The binder covered a mostly helical surface of an Hpt domain-containing protein from Lachnotalea glycerini, where hydrophobic side chains lay among charged and polar ones.

Target sequence: MYLMNERVKYIFGVKYMEESYKRQLVEIGIEVKNTLERFMNREDLYEKFLVKFLDDKNFILLKKNLEIKNYEEAFINAHTLKGVTANLGLRSLYDPLVFLVEELRQSKFECANYFTILQDRYDELCNVIRENSKLLLTR

Starting binder sequence: MKLSKDERRLAVMQIAILYPDLDDEEMADVLYKYMQVSMDPDSPEAKALEKKLLEMAKKKKKEREKQ

Predicted structure:
């Protein structure tokens, strides 16, 4: 049993994320365990997609479109972010996005506090990913 | 989040992960884009990406079976 578990891990090619990295993600409200289960415990793939999240332009475009009051495009950005945050288990970002998407669906942006919350959590997450990602060195 | 939408999204992602090795950057990029749009799986973009992911997975499976 014990040897079979170790062999299964090797056969699947699983490269483990550092435990400190997973802990930092959990501390900022990321659903790491449940998300990895959805990714069939491919921690290498999850880590790769967290790095790809750094390159996702939708947060920057959301901010720009809200500043110029282009709520149609802001809705598209927020809805796109909501989708990826759901799939990657980024719960701390997903939760304020649910409210933002519903306001923008109605062409409204009357309460800026959800965006402020989102901004803070986005910056926090991106800092954690940057600090822990060696994949930025391998394109 | 509707249960059937979740089941569809999960099934597409797991098929893409299970059969091909996602060291392929093209497939990883397509899967990431699918994650961006999969909350509305009936949209034309989501359907197109779903079809592309399933075709790529099928091709990878056939390549392995020839080995």
């Amino acid at each position: 049993m014990y040897l079979m578990n170790e062999r299964v891990k090797y056969i699947f090619g699983v490269k483990y994320m550092e435990e400190s990295y997973k802990r930092q993600l959990v501390e900022i409200g990321i659903e790491v365990k449940n998300t990895l289960e959805r990714f069939m415990n491919r921690e290498d793939l999850y880590e790769k997609f967290l790095v790809k999240f750094l390159d996702d332009k939708n947060f920057i475009l959301l901010k720009k479109n809200l500043e110029i009051k282009n709520y149609e495009e802001a809705f598209i950005n927020a809805h796109t972010l909501k989708g990826v945050t759901a799939n990657l288990g980024l719960r701390s970002l997903y939760d304020p996005l649910v409210f933002l998407v519903e306001e923008l669906r109605q062409s409204k942006f009357e309460c800026a506090n959800y965006f402020t919350i989102l901004q803070d959590r986005y910056d926090e997450l991106c800092n954690v990913i940057r600090e822990n990602s060696k994949l930025l060195l391998t394109r | 989040m509707k249960l059937s939408k979740d089941e569809r999204r999960l099934a597409v992602m797991q098929i893409a992960i299970l059969y091909p090795d996602l060291d392929d950057e093209e497939m990883a990029d397509v899967l990431y884009k699918y994650m961006q749009v999969s909350m509305d799986p009936d949209s034309p973009e989501a359907k197109a990406l779903e079809k592309k992911l399933l075709e790529m997975a099928k091709k990878k499976k056939k390549e392995r079976e020839k080995q």

The first helix of this 67-residue minibinder lay against target Arg38, Phe39 and Met40, while its second crossed target Phe49, Lys52, Val84 and Asn87. All structures and binding outcomes here were computed, not measured.

## Variant 1

With serine in place of Arg9 and arginine in place of Tyr32, the predicted effect on binding was highly unfavorable relative to the start. No reliable pose emerged. Binder Arg9 had hydrogen-bonded to target Asn87, and Tyr32 had rested against target Phe49, Phe53 and Val84, probably poor surroundings for a charge.

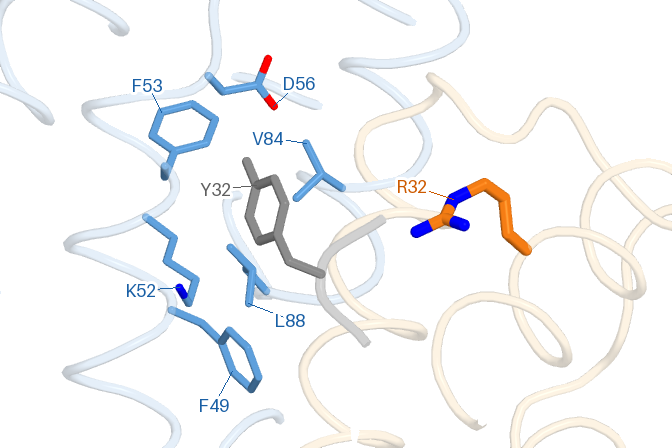
Arginine (orange) in place of Tyr32 (gray), overlaid on the earlier pose, with target Phe49, Phe53, Asp56 and Val84 (blue). Throughout, dashed lines are the polar contacts of just the one model drawn; the text follows the consensus of the predictions, so the two can differ.

## Variant 2

Threonine in place of Ser4 and glutamate in place of Asp23 were predicted to benefit binding. Neither new residue held a steady contact, leaving the gain unexplained. This became the running best.

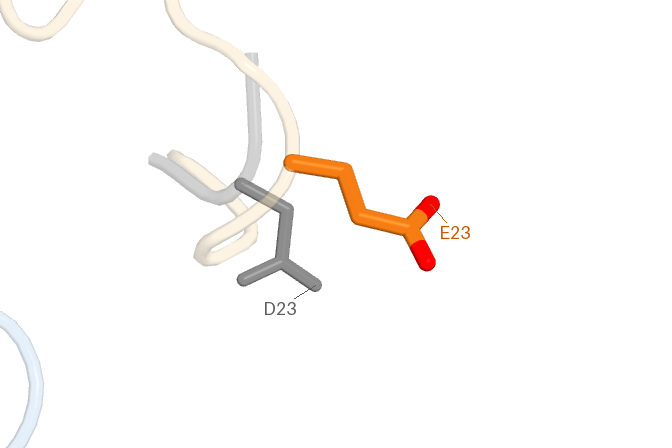
Glutamate in place of Asp23, with no target residue nearby.

## Variant 3

With phenylalanine in place of Leu10, glutamine in place of Glu25 and valine in place of Met35, the modelled interface was far worse than that of the running best. Packing against target Arg38 and Leu88 disappeared, and salt bridges to target Lys48 and Lys52 gave way to a hydrogen bond with Lys48.

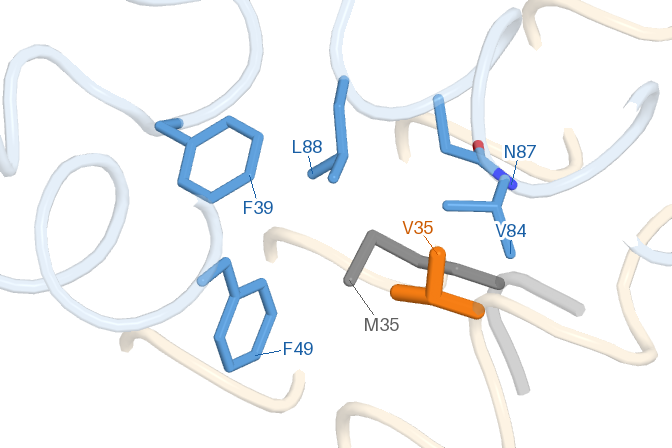
Valine in place of Met35, with target Phe49, Val84 and Leu88.

## Variant 4

Methionine in place of Arg9 and lysine in place of Leu18 enhanced predicted binding, and both were kept. Neither engaged the target steadily, and position 18 left target Met40. The benefit may have been indirect: binder Met35 now reached target Phe39, and binder Met39 reached target His79 and Lys82.

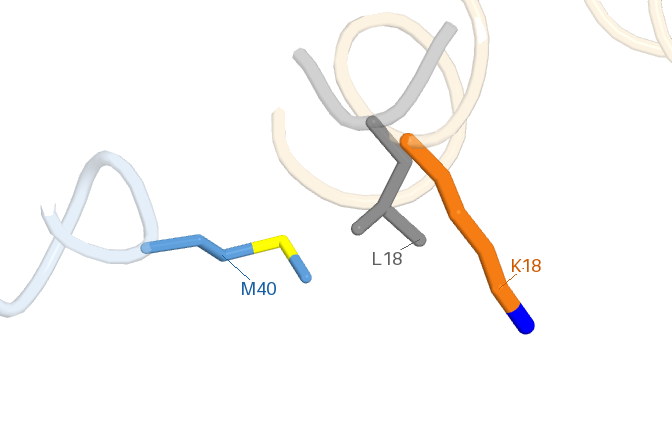
Lysine in place of Leu18, with target Met40.

## Variant 5

Tryptophan in place of Tyr32, phenylalanine in place of Met35 and aspartate in place of Met39 had an unfavorable computed effect. Hydrophobic packing persisted and the aspartate paired with target Lys82, but tryptophan, lacking tyrosine's hydroxyl, lost the hydrogen bond to target Asp56.

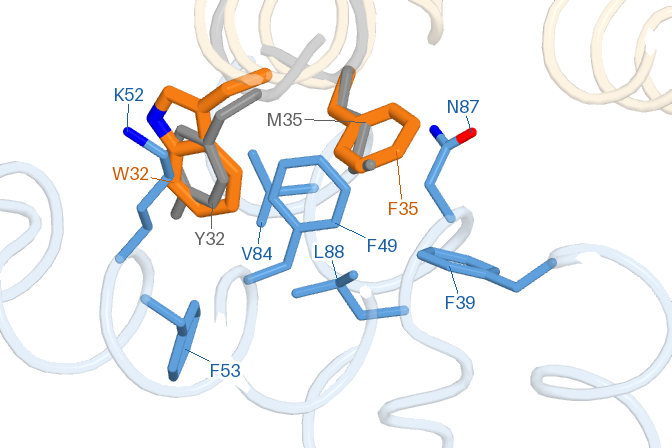
Phenylalanine in place of Met35 and tryptophan in place of Tyr32, with target Phe39, Phe49 and Val84.

## Variant 6

Methionine in place of Leu10 and asparagine in place of Met39 were detrimental to predicted binding. Position 10 still touched target Arg38, but the shorter, polar asparagine gave up target Lys82 and Gly83, a plausible cost.

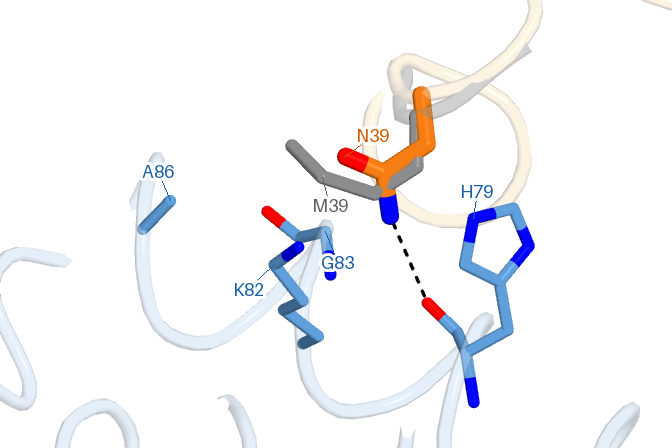
Asparagine in place of Met39, with target His79, Lys82 and Gly83.

## Variant 7

Valine in place of Leu22, aspartate in place of Glu25 and glutamate in place of Asp29 left the modelled interface about equal to the running best, which stood. The shorter Asp25 bridged only target Lys48, but binder Glu29 still paired with target Lys52, which perhaps sufficed.

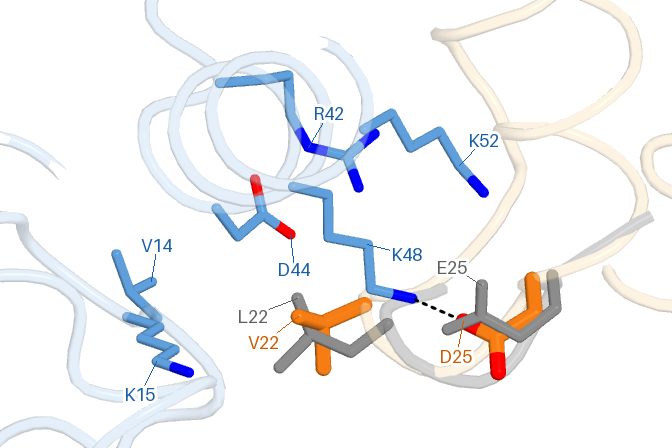
Valine in place of Leu22 and aspartate in place of Glu25, with target Asp44, Lys48 and Lys52.

## Variant 8

Phenylalanine in place of Leu10 and aspartate in place of Met39 impaired predicted binding. Phenylalanine kept contact with target Arg38. Aspartate bonded to target His79 and Lys82, but binder Asp40 lost its own bond to that histidine, suggesting that the neighboring acids competed.

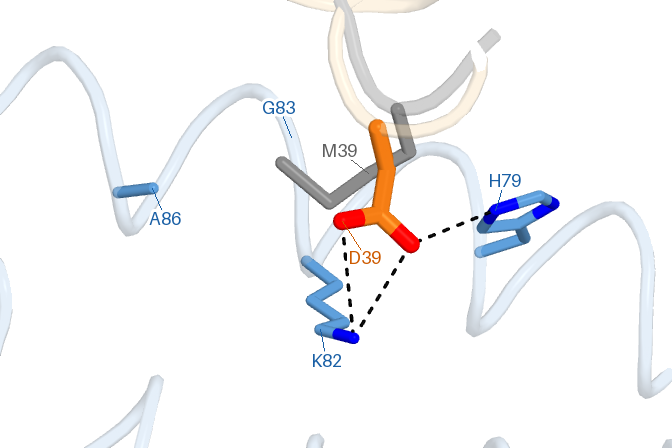
Aspartate in place of Met39, with target His79 and Lys82.

## Variant 9

For methionine in place of Leu22, lysine in place of Glu25 and isoleucine in place of Tyr32, the prediction was strongly unfavorable. The binder could not be placed reliably. Repulsion from target Lys48 and Lys52 and removal of the tyrosine ring were both plausible causes.

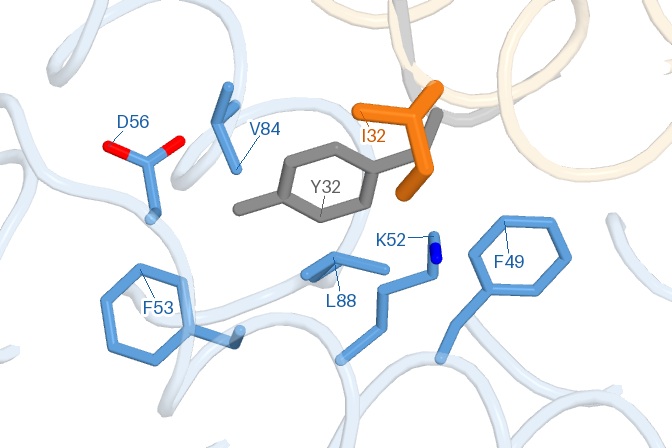
Isoleucine in place of Tyr32, with target Phe49, Phe53 and Asp56.

## Variant 10

Methionine in place of Ile17 and histidine in place of Gln36 were predicted to be very detrimental. Histidine preserved glutamine's contacts, while position 17 lost target Met40. Hydrogen bonds elsewhere to target Arg38 and His79 also vanished, though the local changes hardly explained so large a decline.

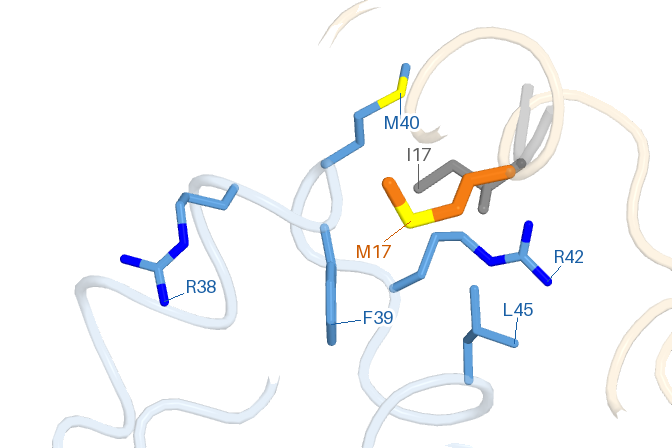
Methionine in place of Ile17, with target Phe39, Met40 and Leu45.

## Variant 11

With alanine in place of Glu25 and leucine in place of Gln36, the computed interface fell far below the running best. These nonpolar side chains could supply neither the salt bridges to target Lys48 and Lys52 nor the hydrogen bond to target Asp56.

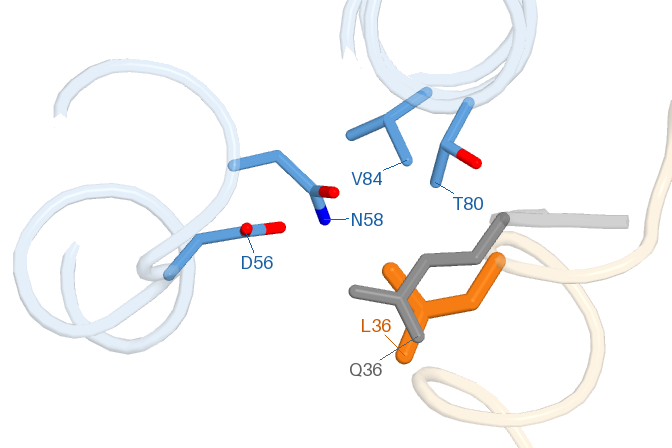
Leucine in place of Gln36, with target Asp56, Thr80 and Val84.

## Variant 12

Threonine in place of Met35 and serine in place of Met39 greatly impaired expected binding. Threonine kept only target Asn87, losing Phe39, Phe49, Val84 and Leu88, and serine merely grazed target His79. Small polar residues probably left this surface poorly covered.

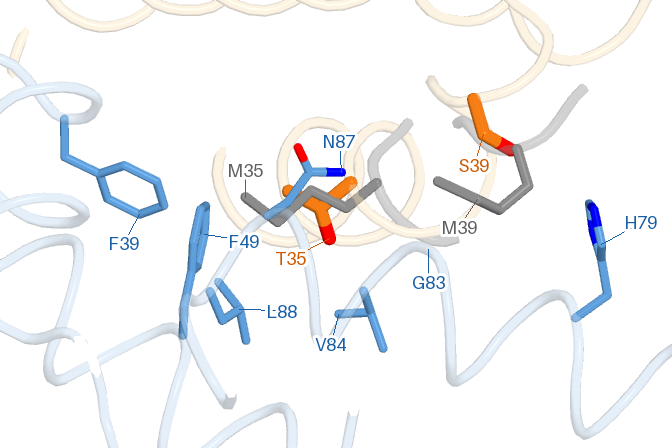
Threonine in place of Met35 and serine in place of Met39, with target Phe49, His79 and Asn87.

## Variant 13

Methionine in place of Asp21, tryptophan in place of Tyr32 and aspartate in place of Met39 had a very unfavorable predicted effect. Met21 found no steady partner. Tryptophan added packing with target Phe49 and Leu88 but again lost the bond to target Asp56, while aspartate left target Gly83.

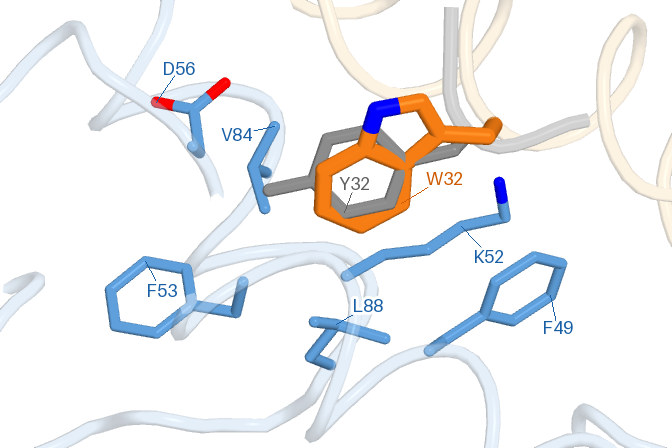
Tryptophan in place of Tyr32, with target Phe49, Asp56 and Leu88.

## Variant 14

Arginine in place of Glu25, lysine in place of Ala28 and valine in place of Met39 were highly detrimental to modelled binding. Position 25 lost its salt bridges, and binder Lys28 sat against target Lys48, suggesting repulsion. Valine no longer reached target Gly83.

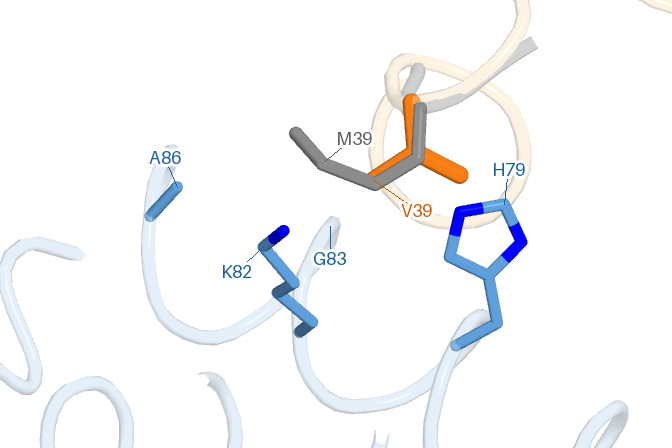
Valine in place of Met39, with target His79, Lys82 and Gly83.

## Variant 15

With phenylalanine in place of Leu10, leucine in place of Ala11 and aspartate in place of Met39, the predicted interface was worse than that of the running best. Position 10 lost target Arg38, and Leu11 made no lasting contact. Target His79 again bonded to the new aspartate instead of binder Asp40.

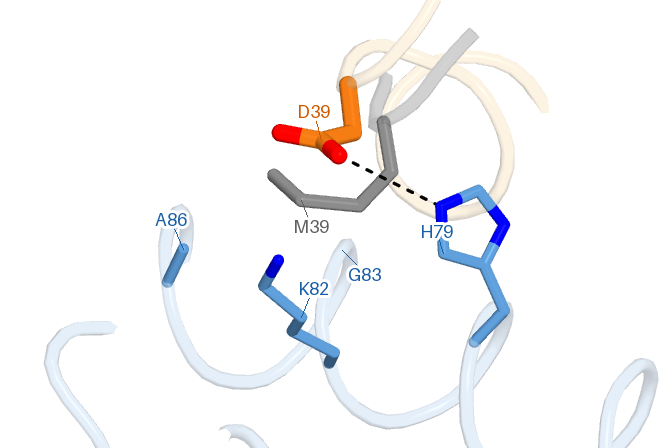
Aspartate in place of Met39, with target His79, Lys82 and Gly83.

## Variant 16

Tyrosine in place of Leu22, serine in place of Ala28 and asparagine in place of Asp29 had little net effect on predicted binding and were not kept. Tyrosine reached target Ile11 and Leu135, serine met target Phe49, and asparagine reduced a salt bridge with target Lys52 to a hydrogen bond. Gains and losses may have cancelled.

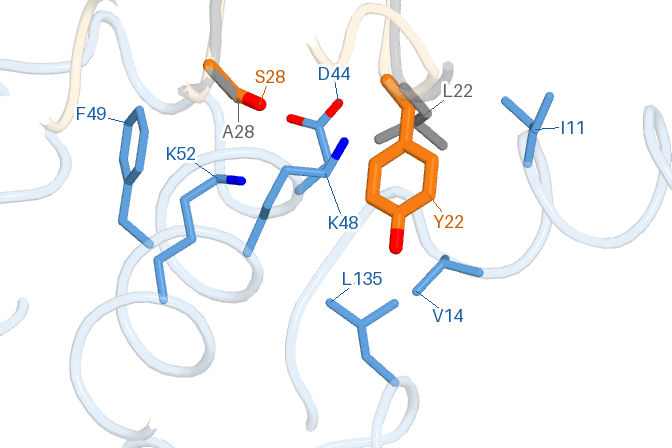
Tyrosine in place of Leu22 and serine in place of Ala28, with target Ile11, Phe49 and Leu135.

## Variant 17

For glutamate in place of Gln14, glycine in place of Ala28 and isoleucine in place of Met35, the computed effect was sharply unfavorable. Glutamate, lacking an amide donor, lost the hydrogen bond to the backbone of target Arg38. Branched isoleucine missed target Phe39 and Leu88, and glycine may have loosened the helix.

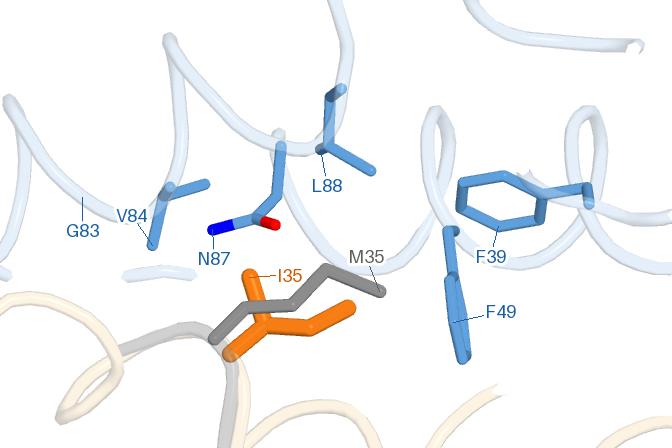
Isoleucine in place of Met35, with target Phe39, Phe49 and Leu88.

## Variant 18

Methionine in place of Pro20, aspartate in place of Glu23 and leucine in place of Met39 benefited predicted binding, and all were kept. Where proline had only brushed target Arg42, Met20 formed a backbone hydrogen bond to it and lay against target Leu45 and Phe49, plausibly extending the hydrophobic interface. Leucine retained target His79, Lys82 and Gly83, while the restored Asp23 had no steady partner.

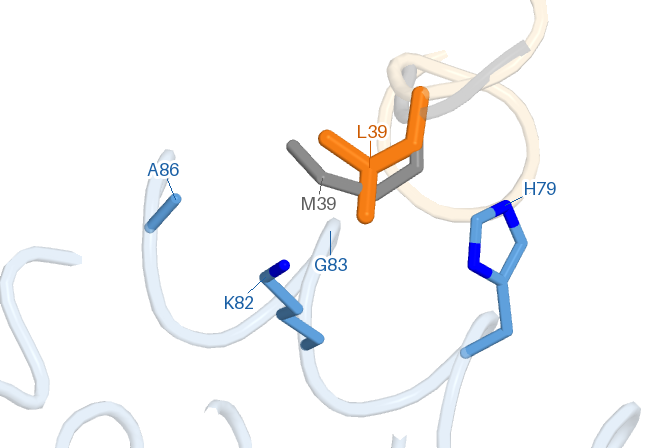
Leucine in place of Met39, with target His79, Lys82 and Gly83.

## The design and its target

Variant 18 was the overall best, with far better predicted binding than the start and a confidently modelled interface. It carried Thr4, Met9, Lys18, Met20 and Leu39.

Final binder sequence: MKLTKDERMLAVMQIAIKYMDLDDEEMADVLYKYMQVSLDPDSPEAKALEKKLLEMAKKKKKEREKQ

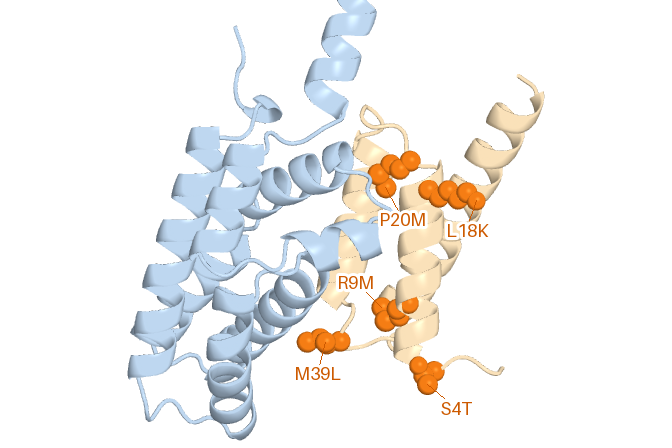
The final complex, with the target pale blue, the binder pale orange and side chains that differ from the start as orange spheres.

Because edits came in groups, preferences at single positions remained inferences. The predictions favored a binder centered on Tyr32, combining aromatic packing with a hydrogen bond to target Asp56, and a long, flexible Met35 spanning target Phe39, Phe49, Val84 and Leu88. Around these, they favored hydrophobic Ile17 and Met20 against target Leu45, leucine or methionine at binder position 39, hydrogen-bonding glutamines at 14 and 36, and an acid at 25 facing target Lys48. Binder positions 22 and 29 tolerated change.

The predictions disfavored designs with positive charge facing target Lys48 and Lys52, with Tyr32 or Met35 replaced, or with a short or polar residue at binder position 39, even one that added a salt bridge.